# Interface mutations in a minibinder against a putative transcriptional regulator

The target is a putative transcriptional regulator from Pseudomonadota.

Target sequence: MEIYDKVRIMREVNQWSQEDMAEKMGMSVTGYAKIERGQSNIHYDKLVQLAKIFNISLSDLISVDEKKPTWYFRENNTQNIQANYYATDEAILLELEKTKLVLDNAQDLIKIKDELISQKENEIKALKEIINLLKEKNI

Starting binder sequence: SAAIQFLKAAIDYARRARSESKSPIVRRALQATIRVLKIFLQQEQQLLQQGGRSEEEEEAALRRLASIAYSRIFAVLDLQ

All structures and binding outcomes here are computed predictions, not experimental measurements.

## 1. Position 6

Alanine in place of the binder's Phe6: a predicted binder far worse than the parent, the best design so far. In helix 1, the phenyl ring rests against the target's Val13 and Asn14. With only a methyl group left, the model finds no reliable pose, suggesting that this packing helps seat the starting design. The mutation is dropped.

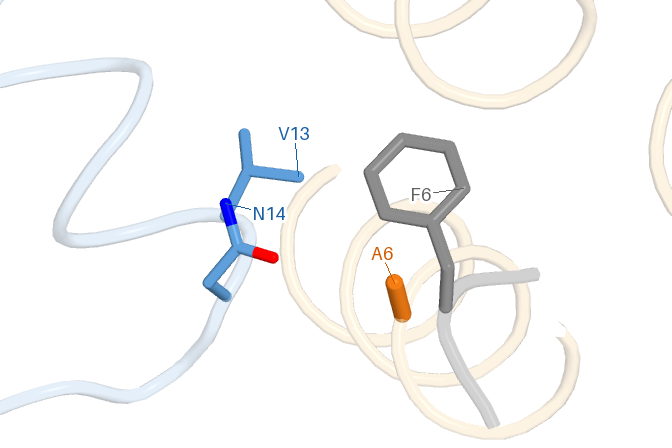
Alanine in place of Phe6, overlaid on the parent's pose near target Val13 and Asn14, with old side chains gray, new ones orange and target residues blue. The close-ups each come from a single predicted structure, whose polar contacts are dashed; the discussion ignores those that don't recur across predictions.

## 2. Position 70

Per the model, threonine in place of the binder's Tyr70 probably impairs recognition of the target severely. This helix 3 tyrosine lies against target Met10, Val13, Phe54 and Ile56 and hydrogen-bonds to Asn14, pairing a ring with a hydrophobic patch and a hydroxyl with an amide. Threonine is presumably too short for either role, and no dependable complex emerges.

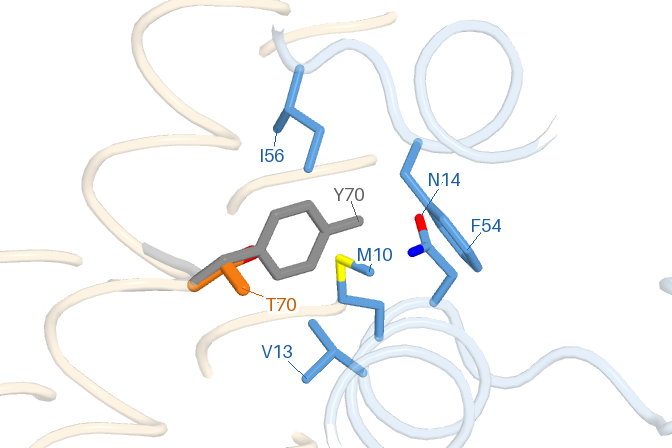
Threonine in place of Tyr70, overlaid on the parent's pose near target Met10, Val13, Asn14, Phe54 and Ile56.

## 3. Positions 13, 29 and 78

In the variant with asparagine in place of the binder's Tyr13, valine in place of Ala29 and arginine in place of Asp78, the predicted bond with the target is far weaker than in the parent. Tyr13 ordinarily covers target Glu12 and Val13, Asp78 meets target Met1, and Ala29 has no persistent partner. Losing the ring may matter, but the variant's pose is uncertain and no mutation is isolated.

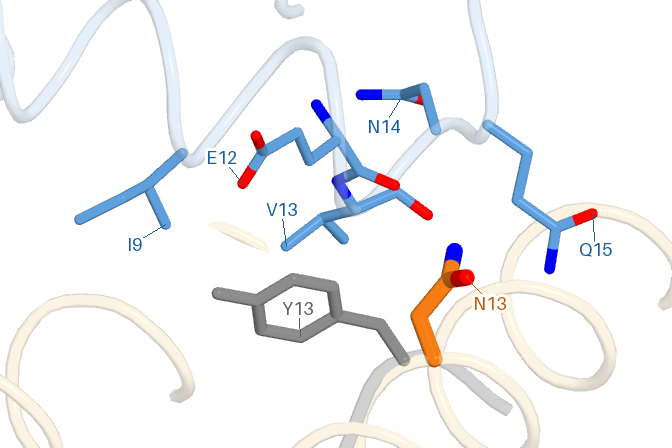
Asparagine in place of Tyr13, overlaid on the parent's pose near target Glu12 and Val13.

## 4. Positions 12, 66 and 78

Threonine in place of the binder's Asp12, with tryptophan in place of both Ala66 and Asp78: a much worse binder, by prediction. In the parent, Asp12 grazes target Gln15, while Ala66 and Asp78 sit against target Asn55 and Met1. Bulky indole rings could crowd the helix 3 face, although without a credible pose this remains conjecture.

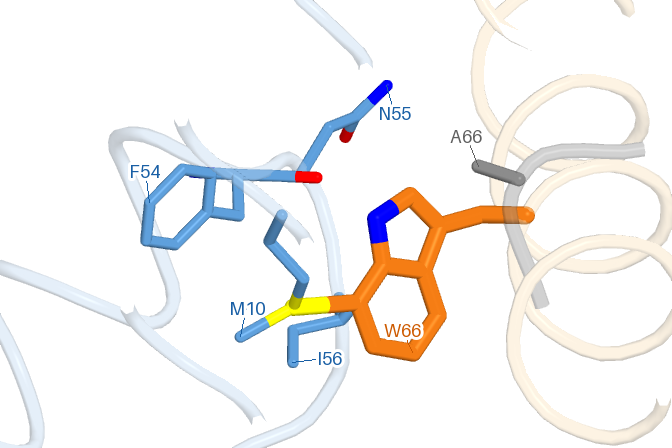
Tryptophan in place of Ala66, with target Met10, Phe54, Asn55 and Ile56.

## 5. Position 29

Per the model, serine in place of the binder's Ala29 probably impairs recognition greatly. No trustworthy pose results, yet this helix 2 alanine makes no lasting target contact, so the contacts offer no explanation. Serine, more polar and less favorable to helices, might disturb the binder's own fold.

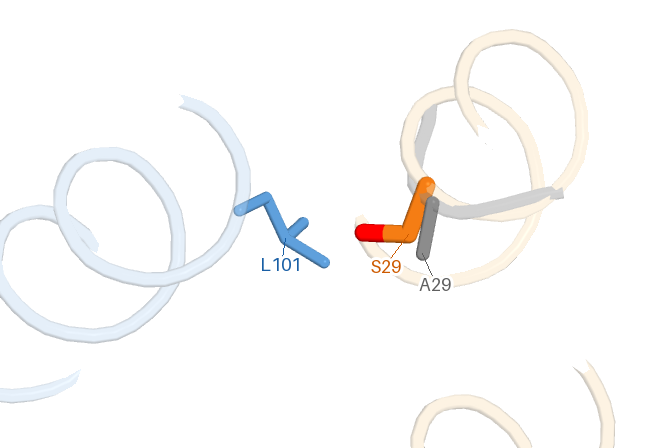
Serine in place of Ala29, overlaid on the parent's pose near target Leu101.

## 6. Position 77

With isoleucine in place of the binder's Leu77, the predicted bond is about as strong as in the parent. The new side chain keeps target Ile9 and also reaches Met1. As the pose shifts, however, binder Ala9 leaves target Gln15 and binder Ile39 leaves target Ile112. Either aliphatic isomer seems to suit this hydrophobic spot, and the parent is retained.

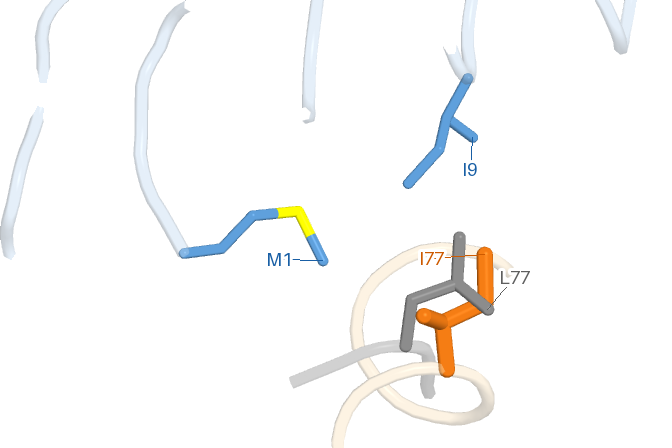
Isoleucine in place of Leu77, with target Met1 and Ile9.

## 7. Position 6

Leucine in place of the binder's Phe6: a worse binder in the model. Leucine loses target Val13 and only brushes Asn14, while binder Asp78 comes near the like-charged target Asp65. The predicted order of phenylalanine, leucine and alanine suggests that this parent benefits from a large side chain here.

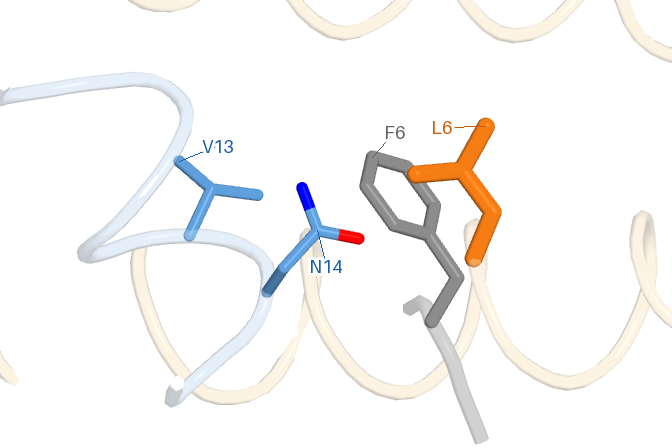
Leucine in place of Phe6, with target Val13 and Asn14.

## 8. Positions 70, 72 and 74

Per the model, asparagine in place of the binder's Tyr70, histidine in place of Arg72 and leucine in place of Phe74 probably impair recognition severely, leaving no reliable pose. Besides the tyrosine, the variant gives up Arg72's hydrogen bond to target Asn105 and salt bridge with Asp108, and the Phe74 ring lying against target Met1, Lys6, Ile9 and Met10. Given variant 2, losing Tyr70 could alone suffice.

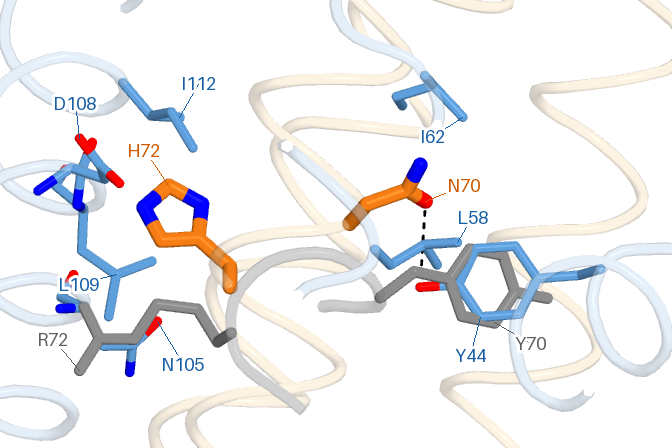
Asparagine in place of Tyr70 and histidine in place of Arg72, with target Leu58, Asn105 and Asp108.

## 9. Positions 13, 47 and 63

With methionine in place of the binder's Tyr13, glutamine in place of Leu47 and glycine in place of Arg63, the predicted bond is weaker than in the parent. Methionine preserves the packing on target Glu12 and Val13, position 47 stays off the interface, and position 63 still grazes target Asn55. Binder Phe6 loses target Asn14. Glycine may also loosen helix 3, but the causes cannot be separated.

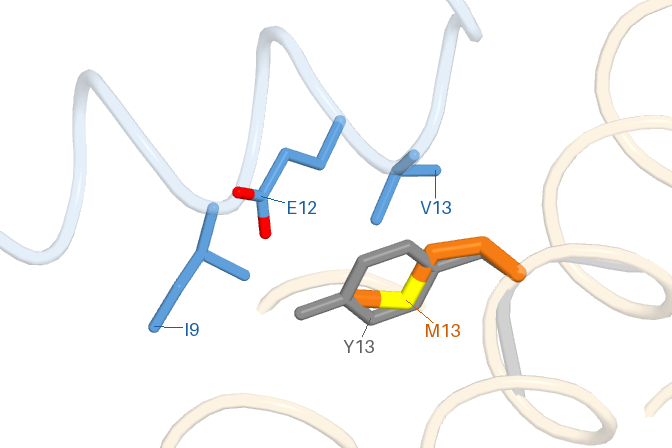
Methionine in place of Tyr13, with target Ile9, Glu12 and Val13.

## 10. Positions 13, 62 and 72

Leucine in place of the binder's Tyr13, valine in place of Leu62 and isoleucine in place of Arg72: a far worse predicted binder, which the model cannot place convincingly. The mutations remove the ring over target Glu12 and Val13, shorten a side chain against target Asn55, and eliminate the charge facing target Asp108. Their individual costs are unknown.

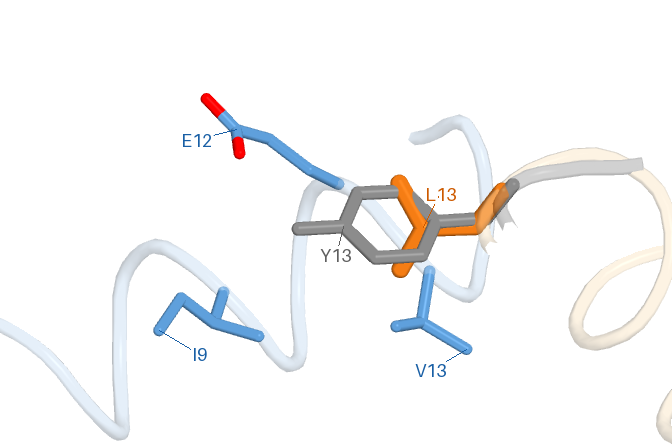
Leucine in place of Tyr13, overlaid on the parent's pose near target Ile9, Glu12 and Val13.

## 11. Position 9

Per the model, arginine in place of the binder's Ala9 probably enhances recognition. Both residues pack against target Asn14 and Gln15, but arginine offers a longer chain and hydrogen-bond donors, which plausibly suit these amides better. The pose shifts and binder Phe6 loses target Asn14. This variant becomes the parent.

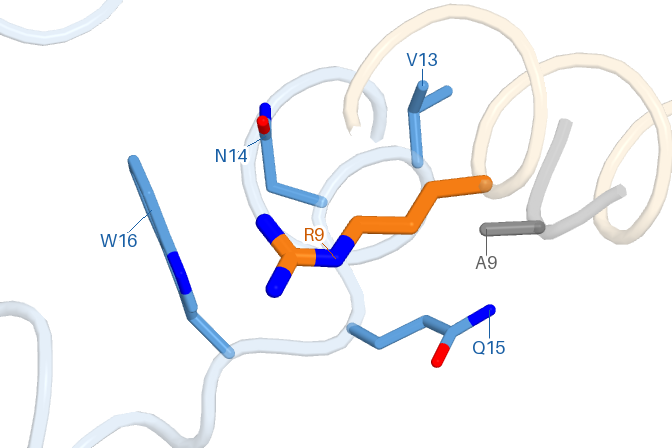
Arginine in place of Ala9, with target Val13, Asn14, Gln15 and Trp16.

## 12. Positions 36, 72 and 78

With isoleucine in place of the binder's Val36, leucine in place of Arg72 and glutamate in place of Asp78, the predicted bond is stronger than in the parent. In a shifted pose, position 36 releases target Leu109 and Ile112, and position 72 releases target Asn105 and Asp108, so that salt bridge appears dispensable. Glu78 retains aspartate's packing and hydrogen bond to the backbone of target Met1, and binder Phe6 gains contact with target Val13. The contacts do not readily explain the improvement. All three mutations are carried forward.

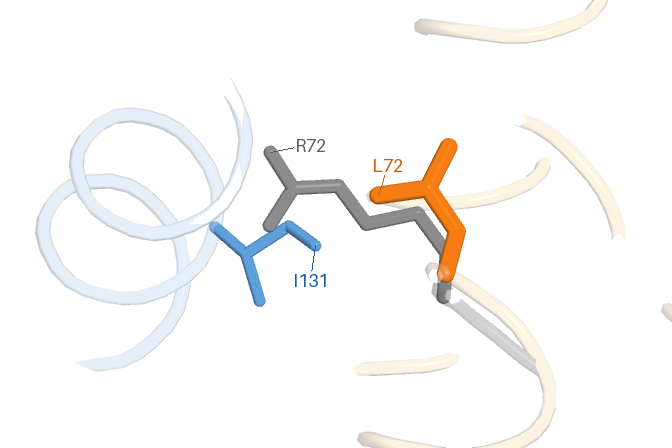
Leucine in place of Arg72, with target Ile131.

## 13. Positions 9, 16 and 32

Isoleucine in place of the binder's Arg9, methionine in place of Arg16 and tryptophan in place of Ala32: a much worse binder, by prediction, with no dependable pose. In this parent Arg9 hydrogen-bonds to target Asn14, which isoleucine's side chain cannot do. Arg16 only skims target Glu12 and Gln15, and Ala32 has no regular partner. Losing Arg9 is a plausible cause, though tryptophan might also strain the fold.

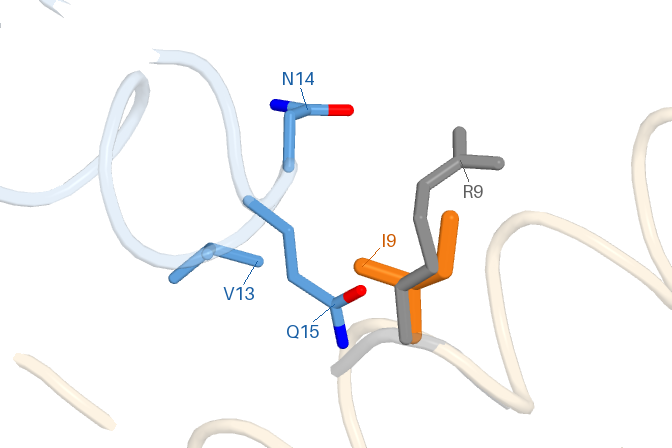
Isoleucine in place of Arg9, overlaid on the parent's pose near target Val13, Asn14 and Gln15.

## 14. Positions 62, 73 and 78

Per the model, isoleucine in place of the binder's Leu62, threonine in place of Ile73 and leucine in place of Glu78 probably impair recognition greatly. Position 62 still meets target Asn55, and position 73 still grazes target Ile9 and Val13. Leu78 packs on target Met1 but loses the hydrogen bond to its backbone, a possible contributor. As the pose shifts, binder Phe6 leaves target Val13, and a new backbone hydrogen bond between binder Arg9 and target Gln15 fails to compensate.

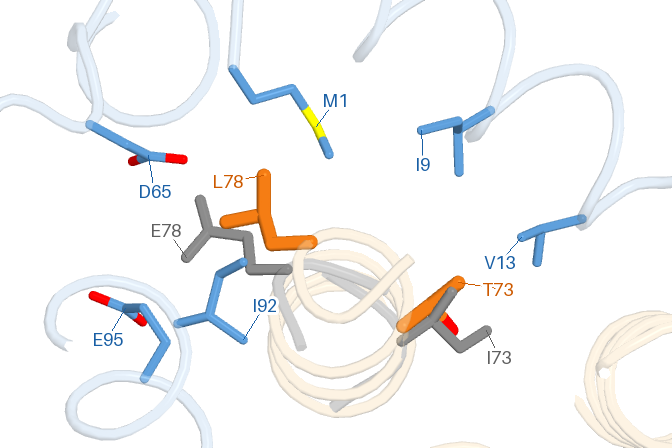
Leucine in place of Glu78 and threonine in place of Ile73, with target Met1, Ile9 and Val13.

## 15. Positions 14, 39 and 66

With leucine in place of the binder's Ala14, alanine in place of Ile39 and serine in place of Ala66, the predicted bond is stronger than in the parent. Positions 14 and 39 have no stable target contact before or after. Whereas Ala66 now only skims target Phe54, Asn55 and Ile56, serine settles against Asn55, perhaps because a small polar group suits that amide. The pose shifts, and binder Ile73 packs on target Val13 as Phe6 leaves it. No mutation can be credited alone, and all three enter the parent.

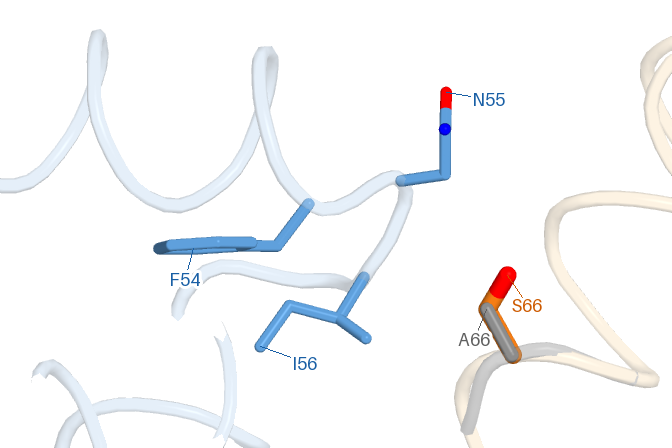
Serine in place of Ala66, with target Phe54, Asn55 and Ile56.

## 16. Position 60

Lysine in place of the binder's Ala60: essentially no change in predicted binding. The pose shifts, but neither residue engages the target consistently, so the added charge on helix 3 presumably has little to act on. The parent is kept.

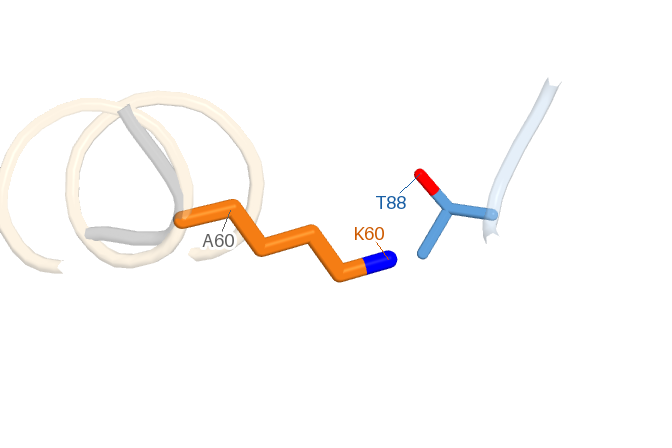
Lysine in place of Ala60, with target Thr88.

## 17. Positions 25, 78 and 79

Per the model, asparagine in place of the binder's Ile25, lysine in place of Glu78 and isoleucine in place of Leu79 probably impair recognition. Positions 25 and 79 previously lack steady partners; in the shifted pose, Asn25 brushes target Val102 and Ile79 packs on target Leu103 and Ala106. Lys78 stays against target Met1 without the hydrogen bond, and binder Arg63 loses target Asn55. These losses seem to outweigh the new packing.

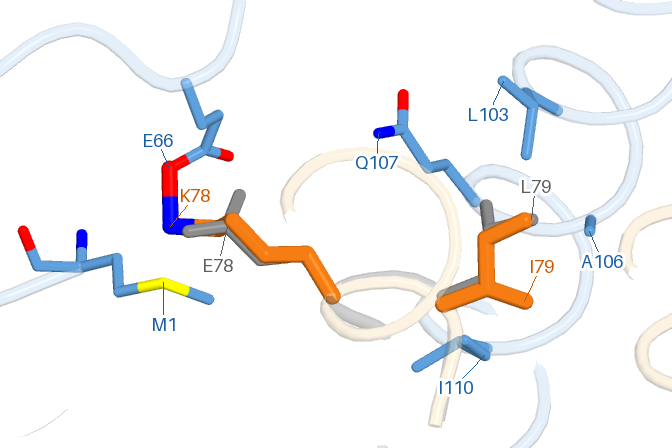
Lysine in place of Glu78 and isoleucine in place of Leu79, with target Met1, Leu103 and Ala106.

## 18. Positions 63, 66 and 78

With asparagine in place of the binder's Arg63, glutamate in place of Ser66 and methionine in place of Glu78, the predicted bond is far weaker than in the parent. Asn63 and Glu66 hydrogen-bond to target Asn55, where their predecessors only pack, and binder Tyr13 reaches target Ile9. Yet the pose moves, binder Leu62 and Ile73 lose target Asn55 and Val13 respectively, and Met78 touches target Met1 without bonding to its backbone. New hydrogen bonds apparently cannot offset these losses.

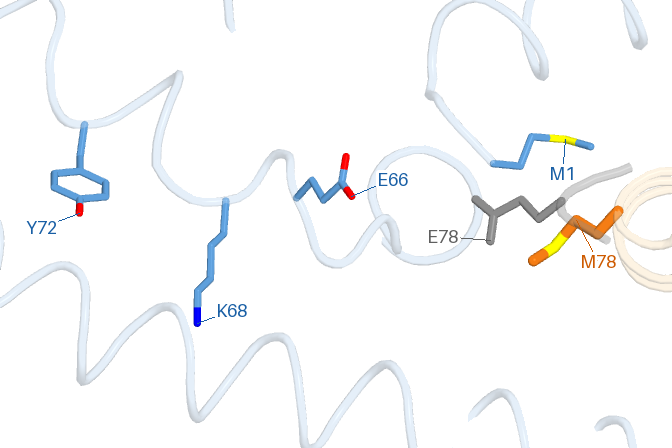
Methionine in place of Glu78, with target Met1, Glu66, Lys68 and Tyr72.

## The final design and what the target favors

The best design is variant 15, which differs from the start at Arg9, Leu14, Ile36, Ala39, Ser66, Leu72 and Glu78. It is predicted to bind far better, through a confidently modelled interface.

Final binder sequence: SAAIQFLKRAIDYLRRARSESKSPIVRRALQATIRILKAFLQQEQQLLQQGGRSEEEEEAALRRLSSIAYSLIFAVLELQ

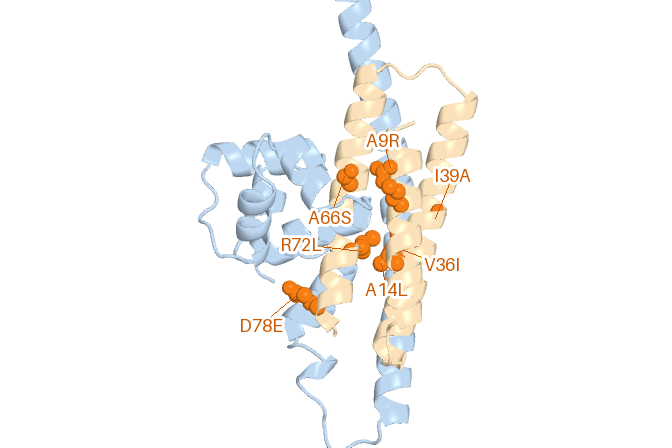
The final complex, with the target pale blue, the binder pale orange and side chains that differ from the start as orange spheres.

The predictions favor a hydrophobic face on binder helix 3. Tyr70 covers target Met10, Val13, Phe54 and Ile56 and hydrogen-bonds to Asn14. Binder Phe74, never mutated alone, covers target Met1, Lys6, Ile9 and Met10, flanked by aliphatic side chains at binder positions 73 and 77, the latter either leucine or isoleucine. On helix 1, the model prefers arginine at position 9, facing target Asn14 and Gln15, and every tested replacement of binder Tyr13 accompanies a predicted loss.

At the edges, the favored design sets Leu62, Arg63 and a small residue at position 66 against target Asn55, bonds Ser67 to target Asp60, and presents a carboxylate at position 78 to the backbone of target Met1. The preferences at 66 and 78 rest on combined mutations, and the early contacts with target Asn105 to Ile112 appear expendable.

The predictions argue against shrinking binder Tyr70, enlarging position 66 much beyond serine, or removing the acid at 78. They also advise care with binder Ala29, which is sensitive without a steady contact, and with Phe6, which matters in the starting design although its contacts later fade.